# Design review: a nanobody against dimethylmenaquinone methyltransferase

The target is dimethylmenaquinone methyltransferase from Pseudomonadota.

Target sequence: MDLSTRKQALEARRAELTGHLSAVEQALDAPMPKDWEDRSSERQGDEVLESLGLAEQDELRRIDAALARVREGSYGICAGCGALISDARLDLLPATPFCRTCARGTQR

Starting nanobody sequence: DVQLVESGGGLVQPGGSLRLSCAASESYFRGYGMAWYRQGPGEQRELVAVITKDGSTKYADSVKGRFTISRDNAKNMVYLLMSNLRPEDTAVYYCNRPAATPWGQGTQVTVSS

Backbone model:
Amino acid sequence: MDLSTRKQALEARRAELTGHLSAVEQALDAPMPKDWEDRSSERQGDEVLESLGLAEQDELRRIDAALARVREGSYGICAGCGALISDARLDLLPATPFCRTCARGTQR
Amino acid sequence: DVQLVESGGGLVQPGGSLRLSCAASESYFRGYGMAWYRQGPGEQRELVAVITKDGSTKYADSVKGRFTISRDNAKNMVYLLMSNLRPEDTAVYYCNRPAATPWGQGTQVTVSS
């Protein structure tokens, strides 16, 4: 898969995450229900939404870092050892900065 | 603490040569690939060359055949030998692990007649 197609995939995922984060922010800012029974259920939903927002913010940071590597000409170069990251790995993990070997130590 | 110190830049005429040096702490250097980047006036920083931990090299097309990256693992040093320099090679040159932050101060290379 060429660099242009990789960039487009990253941009598409970025747009999807940005839309989801906007929806999460709107849901968290919504007025709290006045009845007390809904407050308990709403709080559980808020914890789930906050967890999704944090996870998606982390993925967005990784995608932005990957897009920066595209702009710098270093996309697909392992940040650990400097070797090229395989196309198979980039197909599965397009925002990864690490080859399979280096990722084993970082879980990233 | 991570420390990267680039040196060896200067003013040189077109066609000239310079050798850049990068001193890194052992912990930042040992077992990692290293790279040179550059940022020209009004431009984004771009990869120039990378050397793997095992010594394999890769170059940007704009510098192939003119630049040579090397490393001295005993001294934790990375070098960039630049030959046949052109005005478009004018930039601040930075050393780092590939795609890592933060950046050092860099070393200025100016190629001008």
């Amino acid at each position: 898969m060429d660099l242009s197609t990789r960039k487009q995939a990253l941009e598409a995922r970025r747009a999807e995450l940005t839309g989801h984060l906007s929806a999460v922010e709107q849901a968290l800012d919504a007025p709290m229900p006045k009845d007390w029974e809904d407050r308990s259920s709403e709080r559980q939903g808020d914890e789930v939404l906050e967890s999704l927002g944090l996870a998606e913010q982390d993925e967005l940071r990784r995608i932005d870092a990957a897009l920066a590597r595209v702009r710098e000409g270093s996309y697909g170069i392992c940040a650990g050892c400097g070797a090229l990251i395989s196309d198979a790995r980039l197909d599965l993990l397009p925002a990864t900065p690490f080859c399979r070997t280096c990722a084993r130590g970082t879980q990233r | 603490d991570v420390q990267l110190v680039e040196s060896g830049g200067g003013l040189v005429q077109p066609g000239g040569s310079l050798r850049l040096s990068c001193a890194a702490s052992e912990s930042y250097f040992r077992g990692y690939g290293m790279a040179w980047y550059r940022q020209g006036p009004g431009e984004q920083r771009e990869l120039v060359a990378v050397i793997t931990k095992d010594g394999s090299t890769k170059y940007a097309d704009s510098v192939k055949g003119r630049f040579t990256i090397s490393r001295d693992n005993a001294k934790n040093m990375v070098y960039l030998l630049m030959s046949n320099l052109r005005p478009e090679d004018t930039a601040v040159y930075y050393c780092n692990r590939p795609a890592a932050t933060p950046w050092g101060q860099g070393t200025q290379v100016t190629v001008s007649s």

All structures and binding effects described here are computational predictions, with no experimental measurements behind them.

## CDR1, CDR2 and the edges of the interface

The first design combines Tyr32Arg in CDR1 with Thr52Tyr in CDR2 (numbering is sequential along each chain). In the parent, meaning the best design so far, Tyr32 rests against target Gly80, and Thr52 against target Gly82 and Ala83. The pair is predicted to impair binding severely. The variant has no reliable bound structure, so its contacts are unknown. A tyrosine ring may be too large for the space threonine fills, although the arginine could also be responsible.

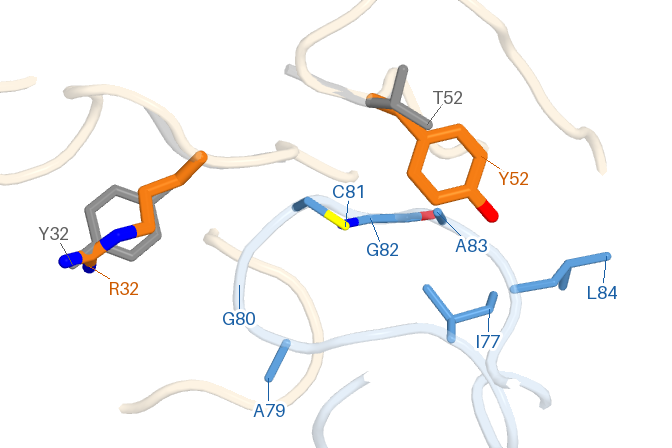
Tyr32Arg and Thr52Tyr overlaid on the parent's pose, with old side chains in gray, new ones in orange and target residues, including Gly80, Gly82 and Ala83, in blue. Dashes in these pictures mark polar contacts in a single prediction; the text counts only contacts that most of the models share.

Gly55Asp in CDR2 and Thr101Gly in CDR3 change two residues that make no consistent contact with the target. The result is a large predicted loss, and the nanobody can no longer be placed with confidence. Contacts do not explain this, though removing one glycine and adding another could alter the shapes the loops prefer.

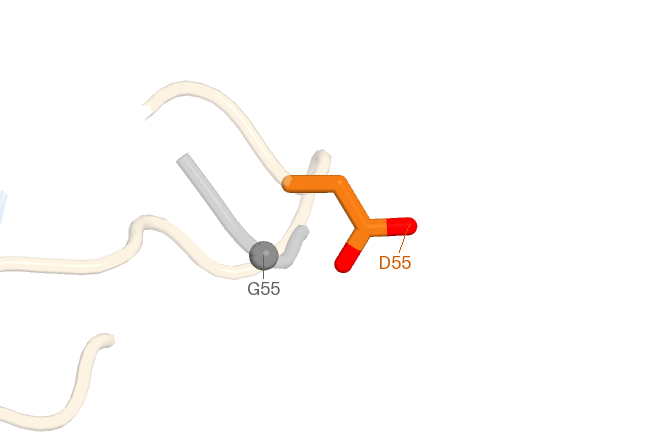
Gly55Asp, with no target residue near enough to be drawn.

The next design pairs Gly31Ser with Lys58Gly. The parent's Gly31 only grazes target Gly80, while Lys58 lies against target Leu84. This is a much poorer predicted binder, with no dependable binding geometry. Glycine removes the long side chain that lysine can lay against leucine, and serine may restrict the CDR1 backbone, but the two effects cannot be separated.

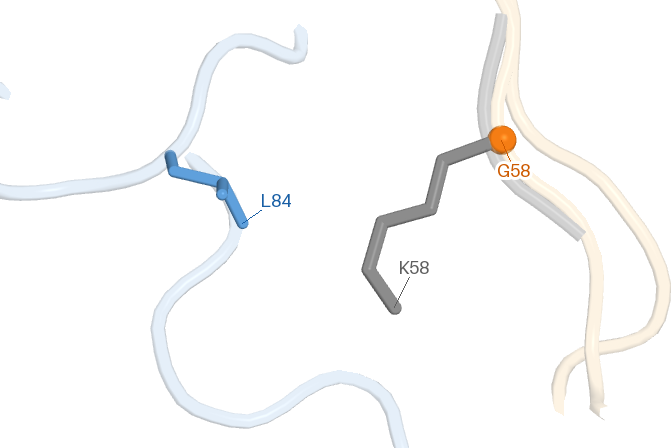
Lys58Gly overlaid on the parent's pose beside target Leu84.

## The loops facing target Ile77 to Ala83

Gly33Ser changes a single CDR1 residue, whose backbone forms a hydrogen bond with the backbone of target Gly80. The predicted effect is strongly negative, and no convincing complex emerges. Serine has the same backbone groups available for bonding, so the likely difficulty is geometric. Where two main chains approach closely, even a small side chain may crowd them or disfavor the conformation the bond needs.

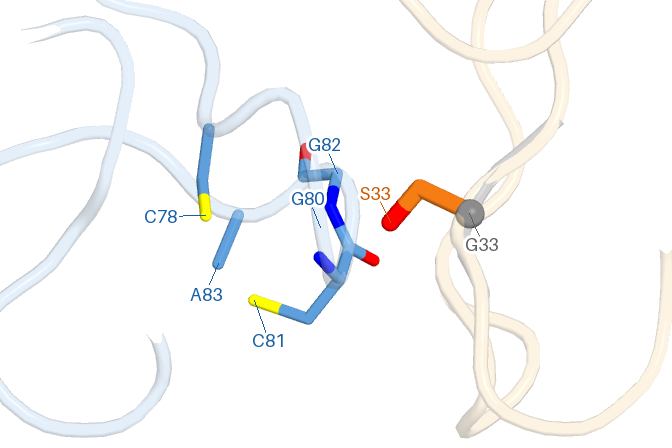
Gly33Ser on the parent's pose, with target Cys78 and Gly80 to Ala83.

Tyr32Asn and Pro98Ile together replace the ring that meets target Gly80 and the CDR3 proline that meets target Ile77. They are predicted to be very harmful, leaving the bound position unresolved. The cause could be the change in packing at position 32, the loss of proline's constraint on CDR3, or both.

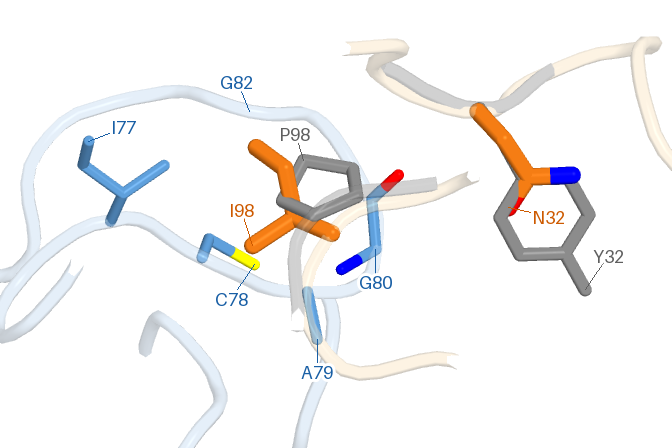
Tyr32Asn and Pro98Ile on the parent's pose, near target Ile77 to Gly80 and Gly82.

Tyr32Phe removes the hydroxyl from the residue touching target Gly80, and Thr52Val exchanges a hydroxyl for a methyl beside target Gly82 and Ala83. A large predicted loss follows, with no trustworthy contacts to inspect. Both substitutions roughly preserve shape, which suggests that polarity matters at one or both positions.

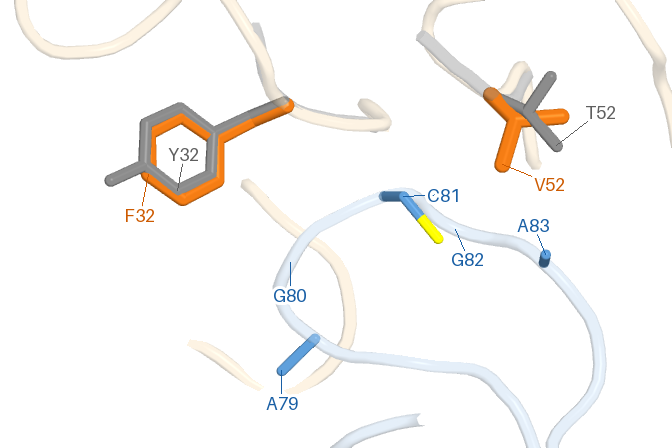
Tyr32Phe and Thr52Val superimposed on the parent's pose along target Ala79 to Ala83.

Tyr32Leu and Gly33Ala alter neighbors that both engage target Gly80, the first by packing and the second through its backbone hydrogen bond. The design is a far poorer predicted binder and lacks a well-defined pose. Alanine may add the same unwelcome bulk as serine at position 33, though leucine's share is unknown.

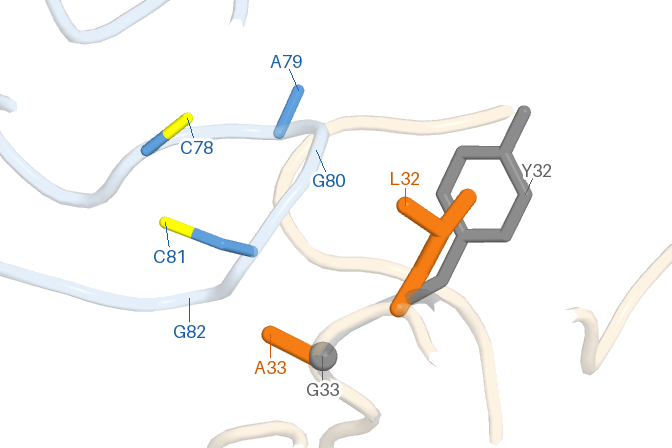
Tyr32Leu and Gly33Ala on the parent's pose, with target Cys78 to Gly82.

Tyr32Asp and Gly33Gln put polar side chains at those same two contacts with target Gly80. This combination is predicted to impair binding greatly, and its placement on the target is uncertain. Glutamine probably needs more room than position 33 offers, and aspartate may pay a cost for shedding water beside an uncharged stretch of the target.

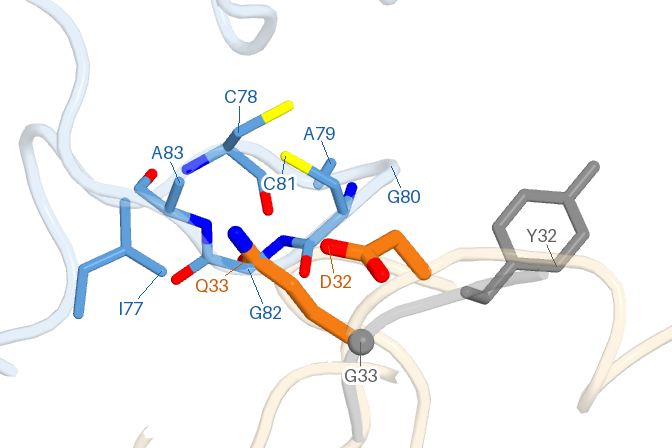
Tyr32Asp and Gly33Gln overlaid on the parent's pose along target Ile77 to Ala83.

## The margins of CDR1 and CDR2

Gly31Asn, made alone, adds a side chain where the parent just brushes target Gly80. The predicted effect is negative, though smaller than the preceding losses. No reliable complex is available to explain it. Both designs that replace Gly31 fare worse, which is consistent with a role for this glycine in shaping CDR1.

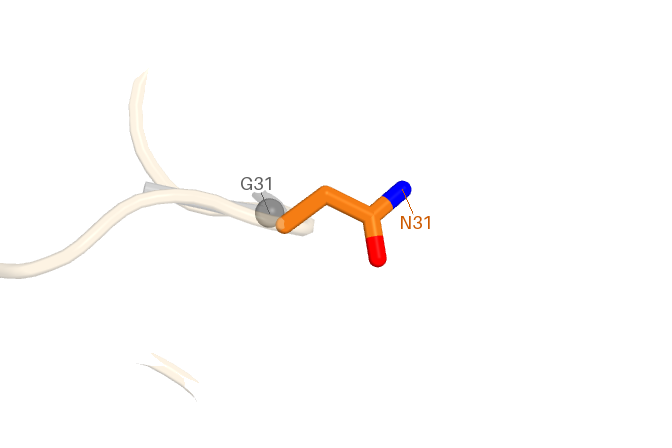
Gly31Asn, with no target residue within drawing range.

Ser56Asp introduces a negative charge at a CDR2 position that has no persistent contact with the target. It is predicted to improve binding, and this design replaces the starting sequence as the parent. Asp56 makes no stable contact either, so direct interactions do not account for the gain. Longer-range electrostatics or an effect on loop shape are possibilities.

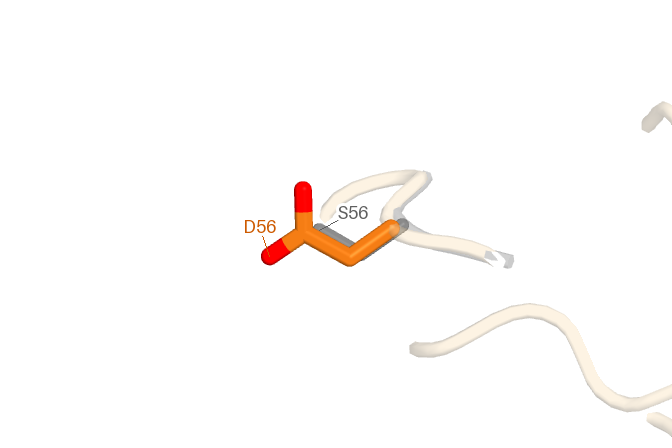
Ser56Asp, with no target residue close enough to appear.

## The center of the interface

Tyr32Lys and Thr52Ser replace the ring packed against target Gly80 and the threonine lying on target Gly82 and Ala83. The pair is predicted to be helpful, and both substitutions join Asp56 in the parent. Lys32 only skims target Gly80 and Cys81, while Ser52 keeps the contact with Gly82 but not Ala83.

An aromatic ring at position 32 is therefore dispensable in this setting. Serine retains the hydroxyl that valine lacks and avoids tyrosine's bulk, so a small polar residue may suit the close approach to target Gly82. Neither substitution is tested alone, however, and the credit belongs to the pair.

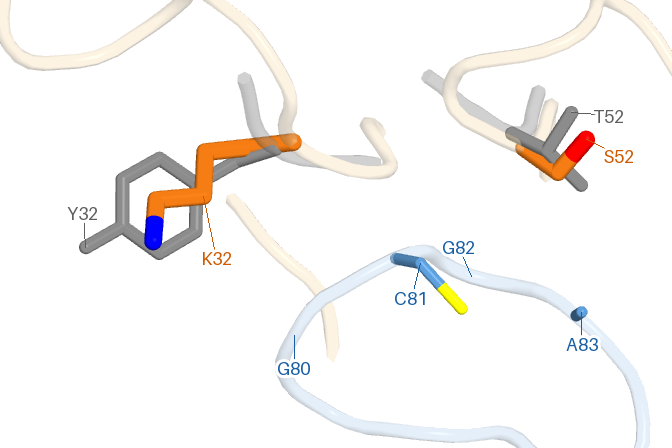
Tyr32Lys and Thr52Ser beside target Gly80 to Ala83.

The following design combines Gly33Met and Val50Ile. In the current parent, Gly33 forms backbone hydrogen bonds with both Gly80 and Cys81 of the target, and Val50 in CDR2 sits against target Ile77. The predicted loss is large, with no settled binding arrangement. Methionine fits the pattern of poor results on replacing Gly33, but the larger residue at position 50 could add crowding of its own.

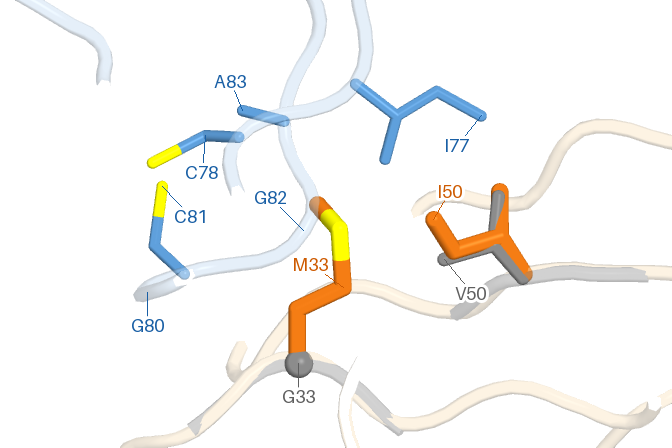
Gly33Met and Val50Ile on the parent's pose, with target Ile77, Cys78 and Gly80 to Ala83.

Val50Ala and Pro98Ile change two residues that both lean on target Ile77. The design is a better predicted binder and becomes the parent. Ala50 now makes only a glancing contact with Ile77, whereas Ile98 lies across target Ile77, Cys78 and Ala79. Elsewhere, binder Lys58 shifts from target Leu84 to Ile77, and framework Leu47 loses its contact with target Ser74.

One reading is that shrinking one side chain while extending another lets the hydrophobic surfaces around target Ile77 fit together better. Pro98Ile also appears in the earlier predicted loss with Tyr32Asn, so it does not guarantee a gain regardless of the other substitutions.

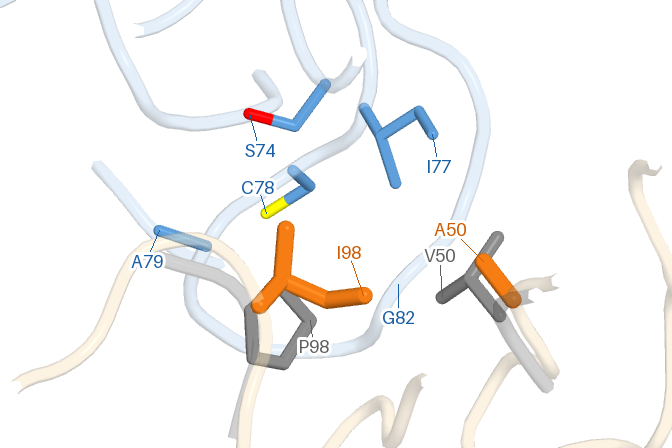
Val50Ala and Pro98Ile with target Ser74, Ile77 to Ala79 and Gly82.

Gly33Arg places a long, charged side chain on the residue whose backbone bonds to target Gly80 and Cys81. It is predicted to be highly harmful, and the nanobody finds no clear position on the target. Small serine and large arginine each cause a large predicted loss alone, which points to a need for glycine's minimal size or backbone freedom.

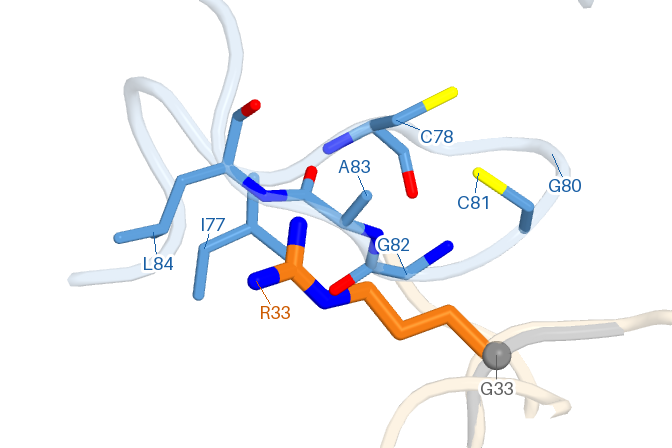
Gly33Arg overlaid on the parent's pose, with target Ile77, Cys78 and Gly80 to Leu84.

## Contacts with target Cys81 and Arg69

Lys53Trp changes a CDR2 residue that both packs against target Cys81 and shares a backbone hydrogen bond with it. The predicted effect is strongly negative. New contacts cannot be assigned reliably, but a rigid indole may not fit where a flexible lysine does, and could pull the paired backbones apart.

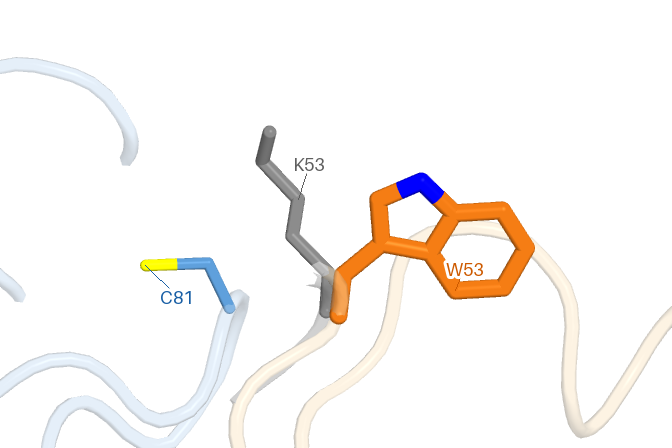
Lys53Trp on the parent's pose next to target Cys81.

Ala99Arg enlarges the CDR3 residue that rests on Arg69, in a helix of the target. This substitution is predicted to impair binding sharply, and it yields no credible bound structure. Crowding and repulsion between the two arginines are both plausible causes.

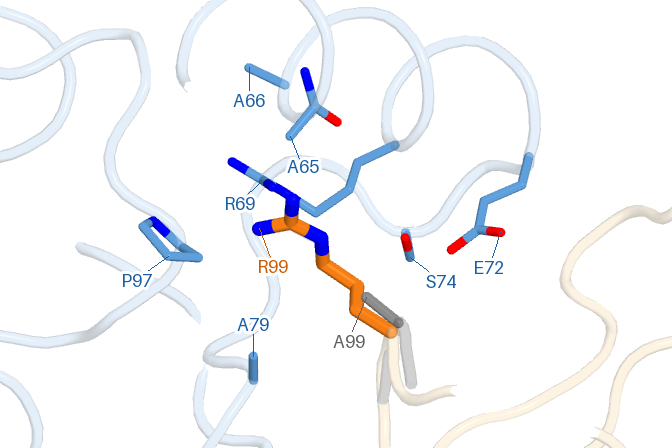
Ala99Arg on the parent's pose, with target residues including Ala65, Ala66, Arg69 and Glu72.

## The interface as a whole

The best design carries Tyr32Lys, Val50Ala, Thr52Ser, Ser56Asp and Pro98Ile. It is a far better predicted binder than the starting nanobody, and its interface is modelled with confidence.

Final sequence: DVQLVESGGGLVQPGGSLRLSCAASESYFRGKGMAWYRQGPGEQRELVAAISKDGDTKYADSVKGRFTISRDNAKNMVYLLMSNLRPEDTAVYYCNRIAATPWGQGTQVTVSS

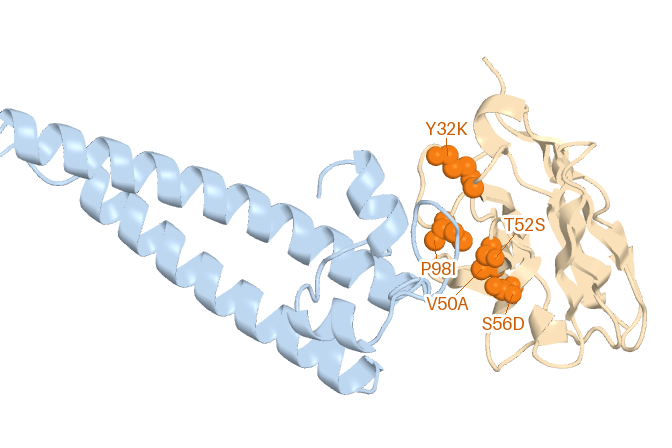
The final complex, with the target in pale blue, the binder in pale orange and side chains that differ from the start as orange spheres.

The predictions favor a binder that meets this target backbone to backbone. Binder Gly33 hydrogen-bonds to target Gly80 and Cys81, Lys53 to target Cys81, and Leu47 to target Glu72. The framework adds packing from Leu47 on target Gly73 and Tyr37 on target Glu72, although neither binder position is varied here.

The clearest preference is for glycine at binder position 33. Around it, the predictions favor keeping Gly31, a flexible lysine at 53 and a small alanine at 99, with aspartate at 56 for reasons the contacts leave open. Small, polar Ser52 is favored together with Lys32. Around target Ile77, the favored arrangement is small Ala50 with hydrophobic Ile98, while Lys58 supplies further packing. Both pairs are best kept intact, since their members' contributions are not isolated.

The predictions argue most directly against a side chain at 33, a bulky aromatic at 53 and a long, positively charged residue at 99 facing target Arg69.